Biochemist: What surface does the binder cover on its target, plastocyanin?

Structural biologist: A stretch made mostly of loops, where a patch of proline, tyrosine and small residues borders a cluster of acidic side chains. All structures and binding outcomes here are computed, and none is measured experimentally.

Biochemist: The target sequence is AQIVKLGGDDGSLAFVPSKISVAAGEAIEFVNNAGFPHNIVFDEDAVPAGVDADAISYDDYLNSKGETVVRKLSTPGVYGVYCEPHAGAGMKMTITVQ

The starting design, a 76-residue helical minibinder, is QEERAYKEKIKKMLEELDEEDRRNLLRFLRTWVEANMGGGEGLSEEELLEAAAKDPELRKEFFKKFRRIMRRRKRR

Is the Lys12Arg, Thr31Leu variant predicted to bind worse than that design?

Structural biologist: No, better, so it becomes the template for further swaps. Binder position 12 makes no lasting contact either way. On helix 2, Thr31 lies against the target's Pro37, Pro85 and His86; leucine keeps the prolines and trades His86 for Tyr61. A larger nonpolar side chain plausibly suits these rings, though the swaps come together and neither can take sole credit.

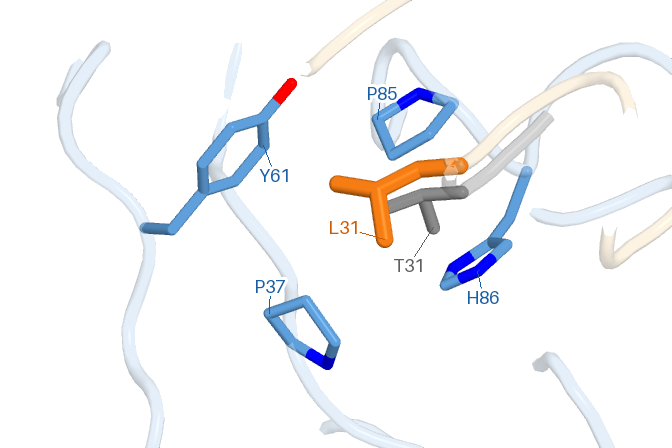
Thr31Leu beside Pro37, Tyr61, Pro85 and His86, with the old side chain gray, the new one orange and target residues blue. Each close-up shows one of several predicted models, with close polar atoms joined by dashes; the text goes by what most predictions agree on, which may be fewer bonds.

Biochemist: How does Arg68Gln affect the predicted favourability of binding?

Structural biologist: It drops sharply. Arg68, on helix 4, rests on the target's Val41 and forms salt bridges with Asp54, Asp59 and Glu84. Neutral glutamine cannot balance those charges, which may be why the variant has no reliably modelled placement.

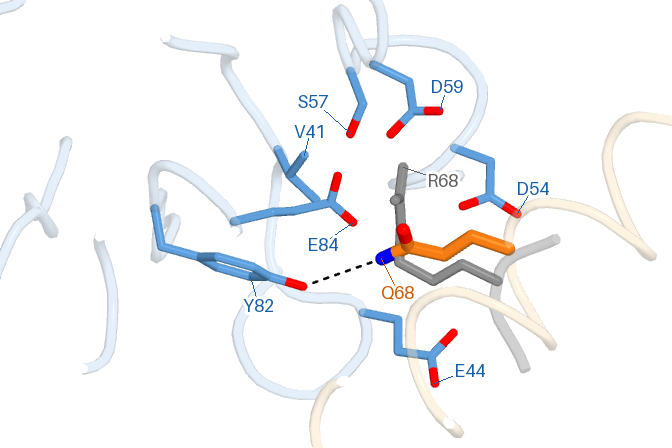
Arg68Gln with target residues including Val41, Asp54, Asp59 and Glu84.

Biochemist: Does Glu61Thr bind less well than the template in the predictions?

Structural biologist: No, it binds better and is carried forward. The binder's Glu61 has no lasting contact, while threonine grazes the target's Tyr82 and Glu84. Removing a negative charge near Glu84 may ease repulsion. Elsewhere, binder Trp32 gains the target's Ala87 and Gly88, and binder Glu57 pairs with Lys92, although Arg68 loses its Asp54 salt bridge.

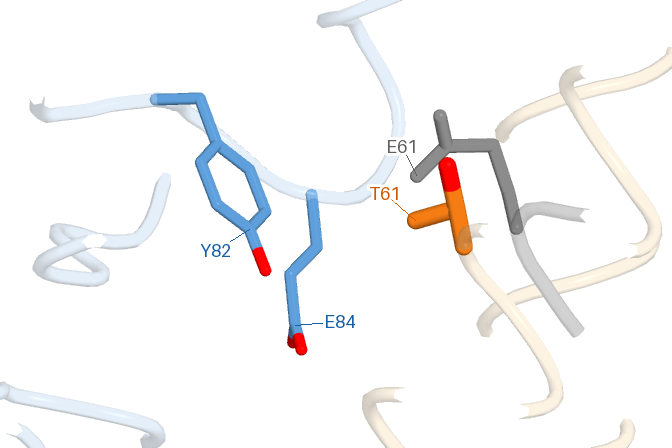
Glu61Thr near the target's Tyr82 and Glu84.

Biochemist: Is predicted binding gained or reduced with Leu31Thr and Thr61Glu?

Structural biologist: Greatly reduced. These reversals surrender position 31's contact with the target's Tyr61, along with the recent gains at binder Trp32 and Glu57. Arg12 remains, so it apparently cannot sustain the improvement alone.

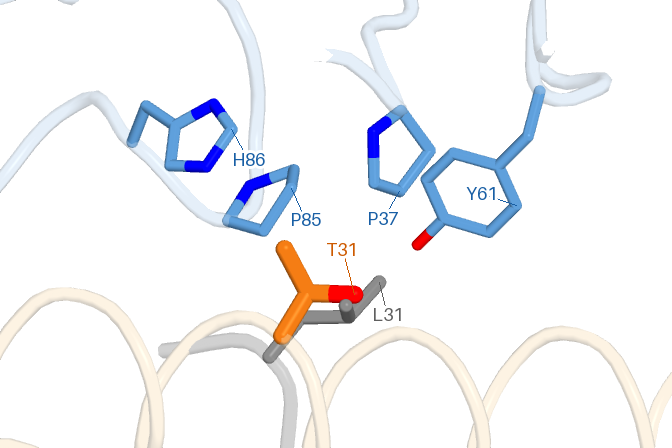
Leu31Thr with the target's Pro37, Tyr61, Pro85 and His86.

Biochemist: Is the Leu31Phe, Arg75Gln variant expected to bind worse?

Structural biologist: Yes, far worse. Phenylalanine retains the target's Pro37 and Tyr61 but misses Pro85, while glutamine on helix 4 loses Arg75's salt bridge to Asp52. This variant alone cannot tell us which loss matters.

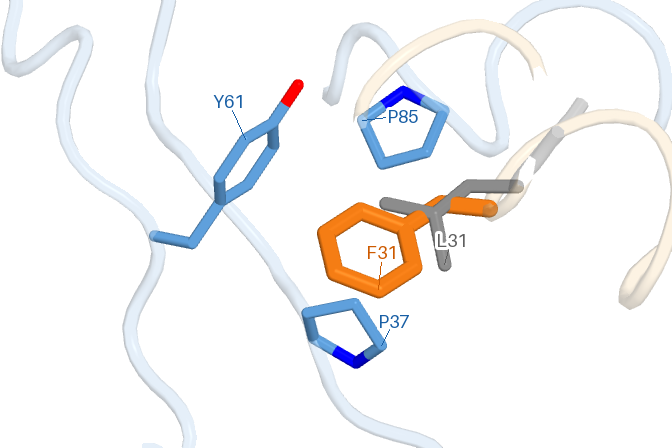
Leu31Phe with the target's Pro37, Tyr61 and Pro85.

Biochemist: What does Arg71Asn do to the computed favourability of binding?

Structural biologist: It goes down. Arg71, on helix 4, bridges the target's Glu44 and Asp54, whereas short, neutral asparagine holds neither. Binder Arg68 and Arg72 form salt bridges with Asp54 instead, but that seems insufficient.

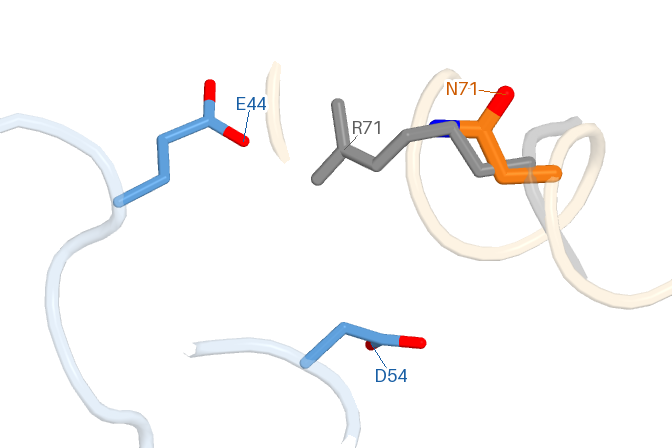
Arg71Asn near the target's Glu44 and Asp54.

Biochemist: Does Arg27Leu with Arg68Glu bind less well in the model?

Structural biologist: Yes, much less well. In the template, Arg27 on helix 2 leans on the target's Tyr61 and hydrogen-bonds to Asn63. Leucine cannot make that bond, and Glu68 would put an acid among acids. No trustworthy arrangement emerges, and since replacing Arg68 alone already does that, Leu27's effect is unknown.

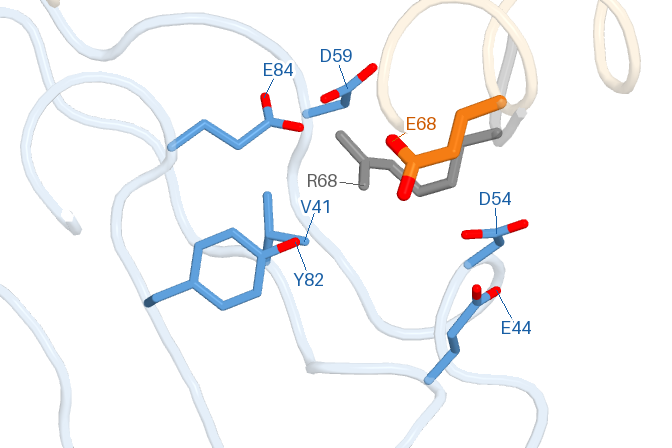
Arg68Glu with target residues including Glu44, Asp54, Asp59 and Glu84.

Biochemist: Does Phe28Leu gain or lose predicted binding?

Structural biologist: It loses. Both side chains, on helix 2, lie against the target's Glu84 and Pro85, so the contacts offer little explanation. Perhaps a flat ring covers them more fully.

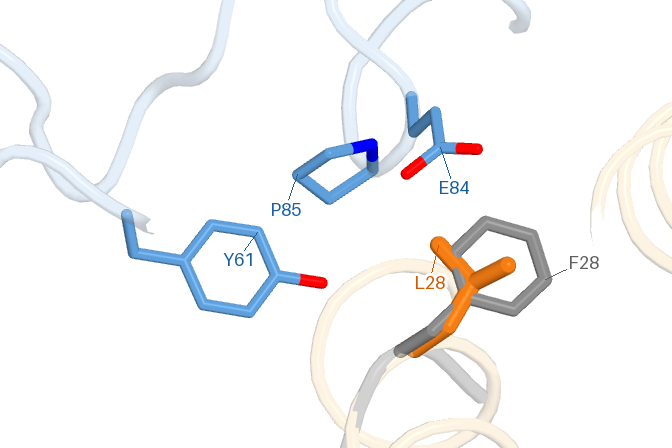
Phe28Leu with the target's Tyr61, Glu84 and Pro85.

Biochemist: Will Phe28Trp with Arg68His bind worse, according to the predictions?

Structural biologist: Yes, by a wide margin, and the binder's placement becomes uncertain. Histidine is shorter than arginine and mostly uncharged, probably a poor partner for the target's Asp59 and Glu84. Tryptophan adds bulk where Phe28 meets Pro85, but cannot be judged separately.

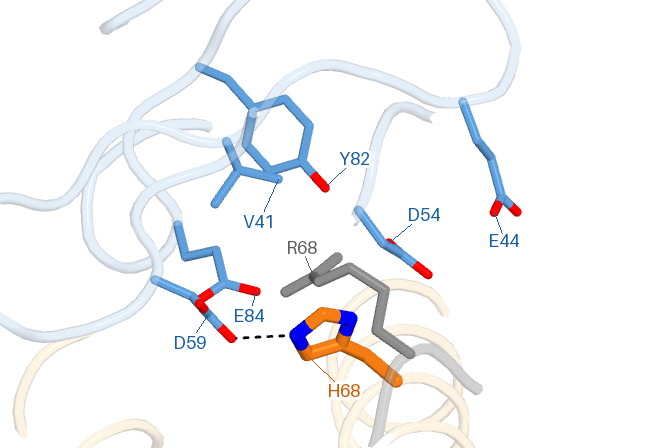
Arg68His with target residues including Val41, Asp54, Asp59 and Glu84.

Biochemist: How is modelled favourability affected by Arg27Lys and Phe28Ile?

Structural biologist: It falls steeply. Lysine keeps the target's Tyr61 but drops the hydrogen bond to Asn63, and isoleucine keeps Glu84 but drops Pro85. Binder Leu31 also leaves Tyr61, and Trp32 leaves Pro85 and Ala87. Helix 2 seems to sit less snugly, and either swap could contribute.

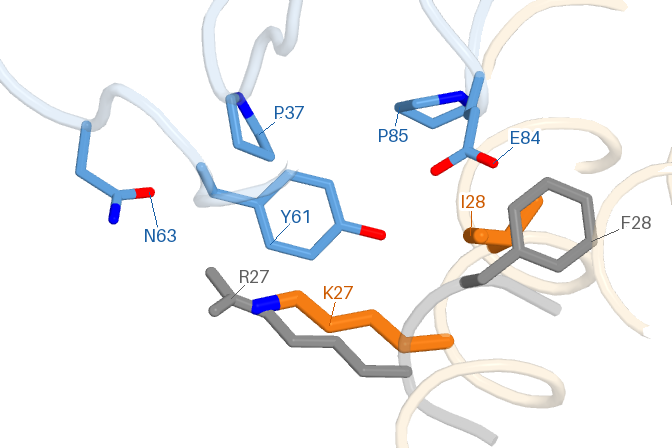
Phe28Ile and Arg27Lys with the target's Pro37, Tyr61, Asn63, Glu84 and Pro85.

Biochemist: Is Lys65Ala predicted to bind less well than the template?

Structural biologist: No, about as well, and the template stands. Lys65, on helix 4, makes a salt bridge with the target's Glu84, which alanine only brushes. The bridge may be dispensable because binder Arg68 also pairs with that acid.

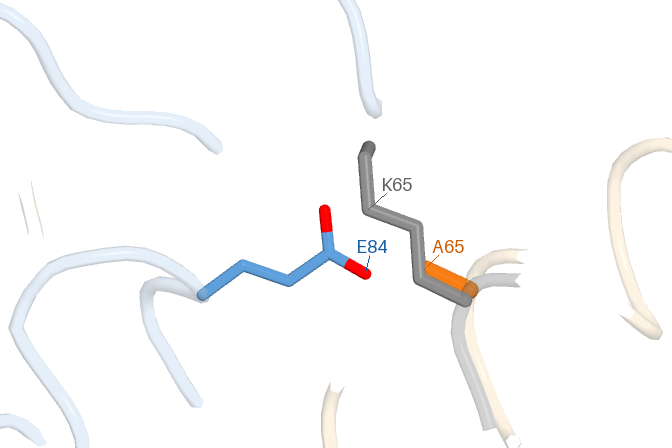
Lys65Ala beside the target's Glu84.

Biochemist: Is computed binding gained or reduced with Arg72Ala?

Structural biologist: Neither; it is about unchanged, so the swap is not kept. Helix 4 loses Arg72's salt bridge to the target's Asp59. Binder Arg68 still serves that acid and now bridges to Asp54 too, which may cover the loss.

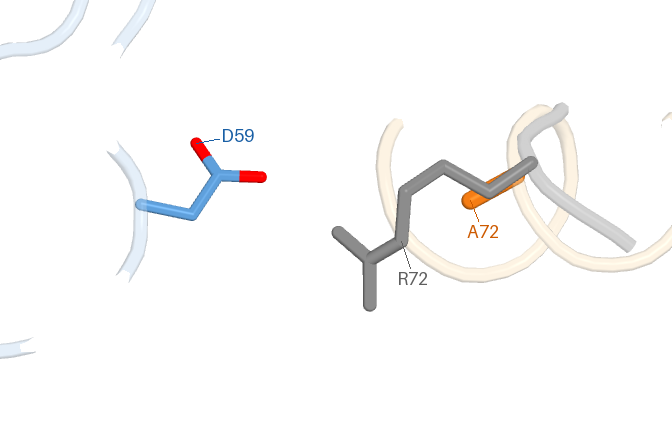
Arg72Ala near the target's Asp59.

Biochemist: Should we expect Lys64Leu with Arg75Gln to bind worse?

Structural biologist: Yes, the prediction is worse. Lys64, on helix 4, pairs with the target's Asp43 and Asp45, whereas leucine merely skims Glu44 and Tyr82. Gln75 again lets go of Asp52. Shedding positive charge over an acidic surface is a likely cause, though the swaps cannot be separated.

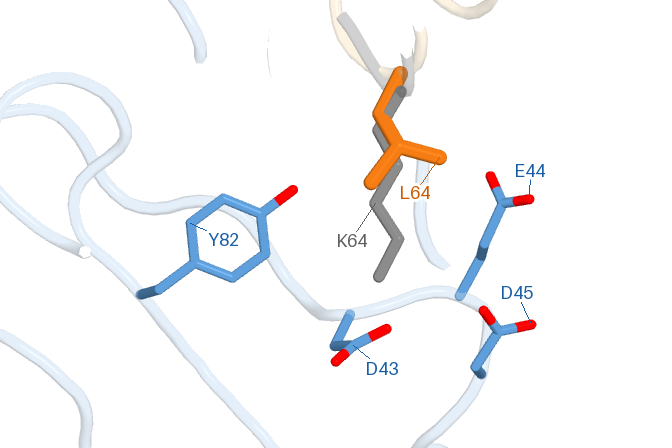
Lys64Leu with the target's Asp43, Glu44, Asp45 and Tyr82.

Biochemist: Which way does predicted favourability move with Arg71Glu?

Structural biologist: Down. The salt bridges to the target's Glu44 and Asp54 vanish, and binder Arg68 and Arg72 again turn to Asp54. With asparagine and glutamate both falling short, position 71 appears to need its positive charge.

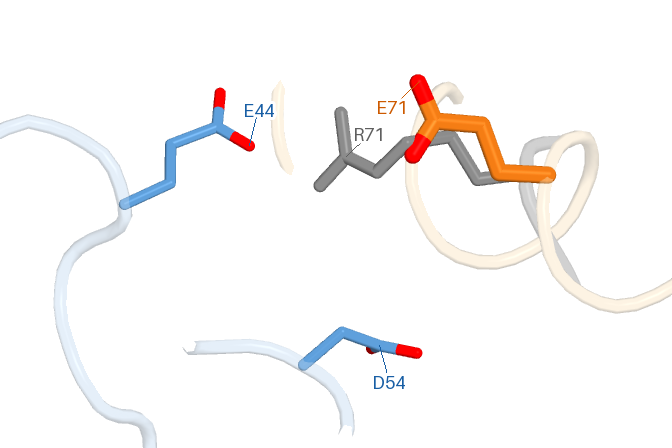
Arg71Glu near the target's Glu44 and Asp54.

Biochemist: Does Leu31Phe by itself bind less well in the model?

Structural biologist: Yes, far less well, so it suffices to explain the earlier drop alongside Arg75Gln. The ring again meets the target's Pro37 and Tyr61 without Pro85. I infer that this spot rewards leucine's shape more than sheer nonpolar bulk.

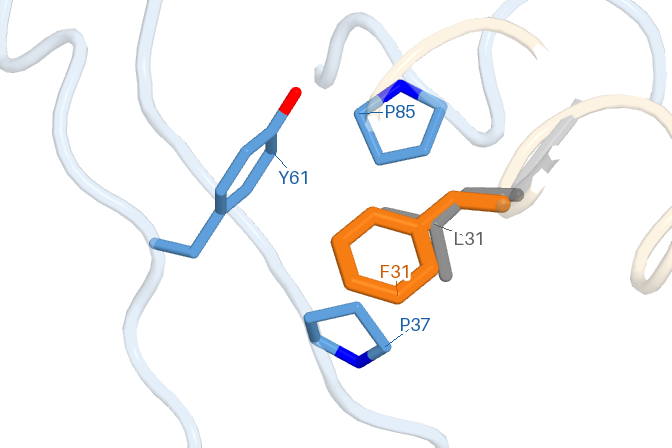
Leu31Phe beside the target's Pro37, Tyr61 and Pro85.

Biochemist: Does Arg72Lys raise or reduce predicted binding?

Structural biologist: Neither, and arginine stays. Lysine preserves the salt bridge to the target's Asp59, but alanine does about as well without it, so this position seems tolerant.

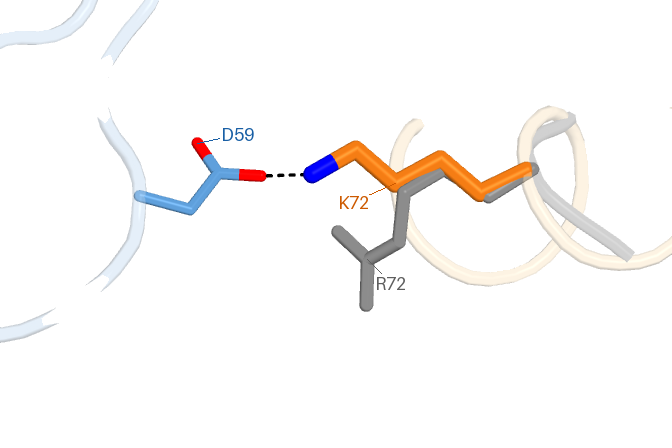
Arg72Lys beside the target's Asp59.

Biochemist: Is the Phe28Val variant modelled to bind worse?

Structural biologist: Yes, much worse. Valine touches the target's Glu84 but not Pro85, and binder Trp32 comes away from Pro85, Ala87 and Gly88. New salt bridges from helix 4 do not rescue it. Like isoleucine, valine branches close to the backbone, and it may lack the reach to seat helix 2.

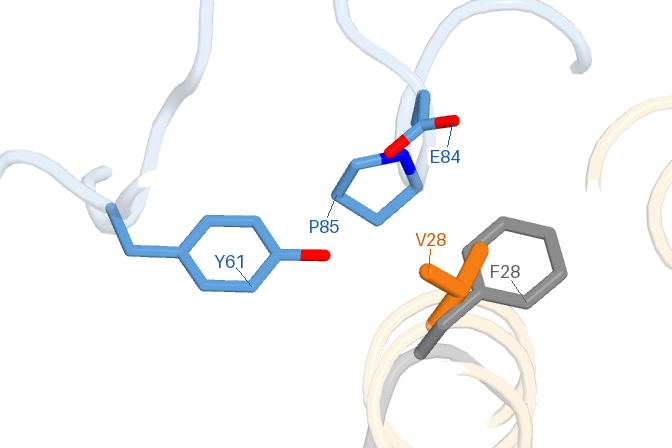
Phe28Val with the target's Tyr61, Glu84 and Pro85.

Biochemist: How do Glu57Gln and Arg75Phe affect computed favourability?

Structural biologist: It is essentially unaffected, and neither is kept. Binder position 57, on helix 4, exchanges a salt bridge with the target's Lys92 for a hydrogen bond to the Ala87 backbone. Phe75 abandons Asp52 and finds no steady partner. Both bridges look expendable, unless the swaps offset each other.

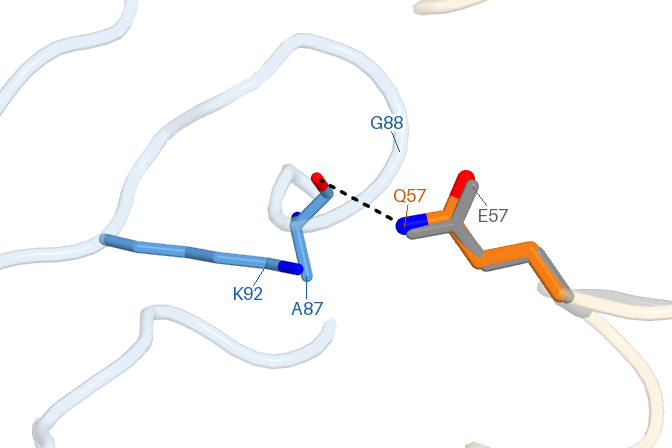
Glu57Gln with the target's Ala87, Gly88 and Lys92.

Biochemist: Is Asn36Glu predicted to bind less well than the template?

Structural biologist: No, it binds better and is adopted. Asn36, on helix 2, only grazes the target's Pro85, Gly88 and Ala89. Glutamate settles against Gly88 and hydrogen-bonds to the Ala89 backbone. Its extra length probably brings the carboxylate within reach of a backbone NH.

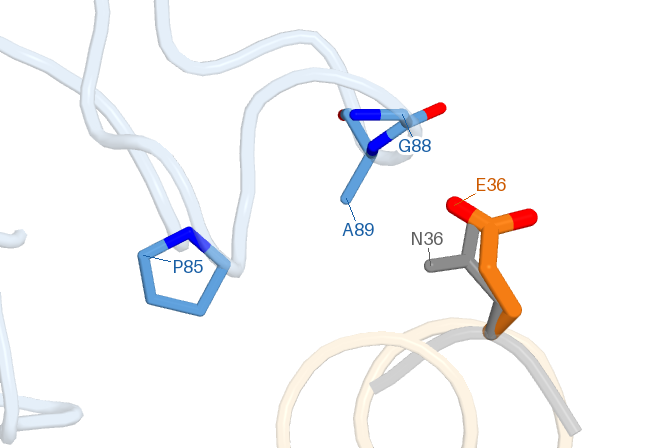
Asn36Glu with the target's Pro85, Gly88 and Ala89.

Biochemist: Which design is best overall?

Structural biologist: The one combining Lys12Arg, Thr31Leu, Asn36Glu and Glu61Thr. It has a confidently modelled interface and is predicted to bind far better than the starting design.

Its sequence is QEERAYKEKIKRMLEELDEEDRRNLLRFLRLWVEAEMGGGEGLSEEELLEAAAKDPELRKTFFKKFRRIMRRRKRR

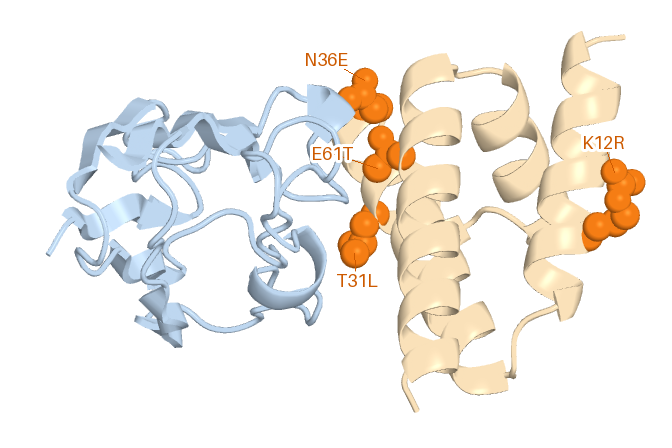
The final complex, with the target pale blue, the binder pale orange and side chains that differ from the start as orange spheres.

Biochemist: So what does this target want from a binder?

Structural biologist: The predictions favor close nonpolar packing from helix 2: an aromatic Phe28 on the target's Glu84 and Pro85, Leu31 among Pro37, Tyr61 and Pro85, and Trp32, never itself swapped, along Pro85, Ala87 and Gly88. Binder Glu36 adds a hydrogen bond to the target's backbone.

On helix 4 they favor long, positive side chains facing the target's acids, above all Arg68, then Arg71 and possibly Lys64, with a small neutral residue at binder position 61. Not every salt bridge matters equally, since binder positions 65 and 72, and perhaps 57 and 75, tolerate change. In the binder, avoid smaller aliphatic residues at 28, phenylalanine at 31, glutamate at 61, and neutral or acidic replacements at 68 and 71.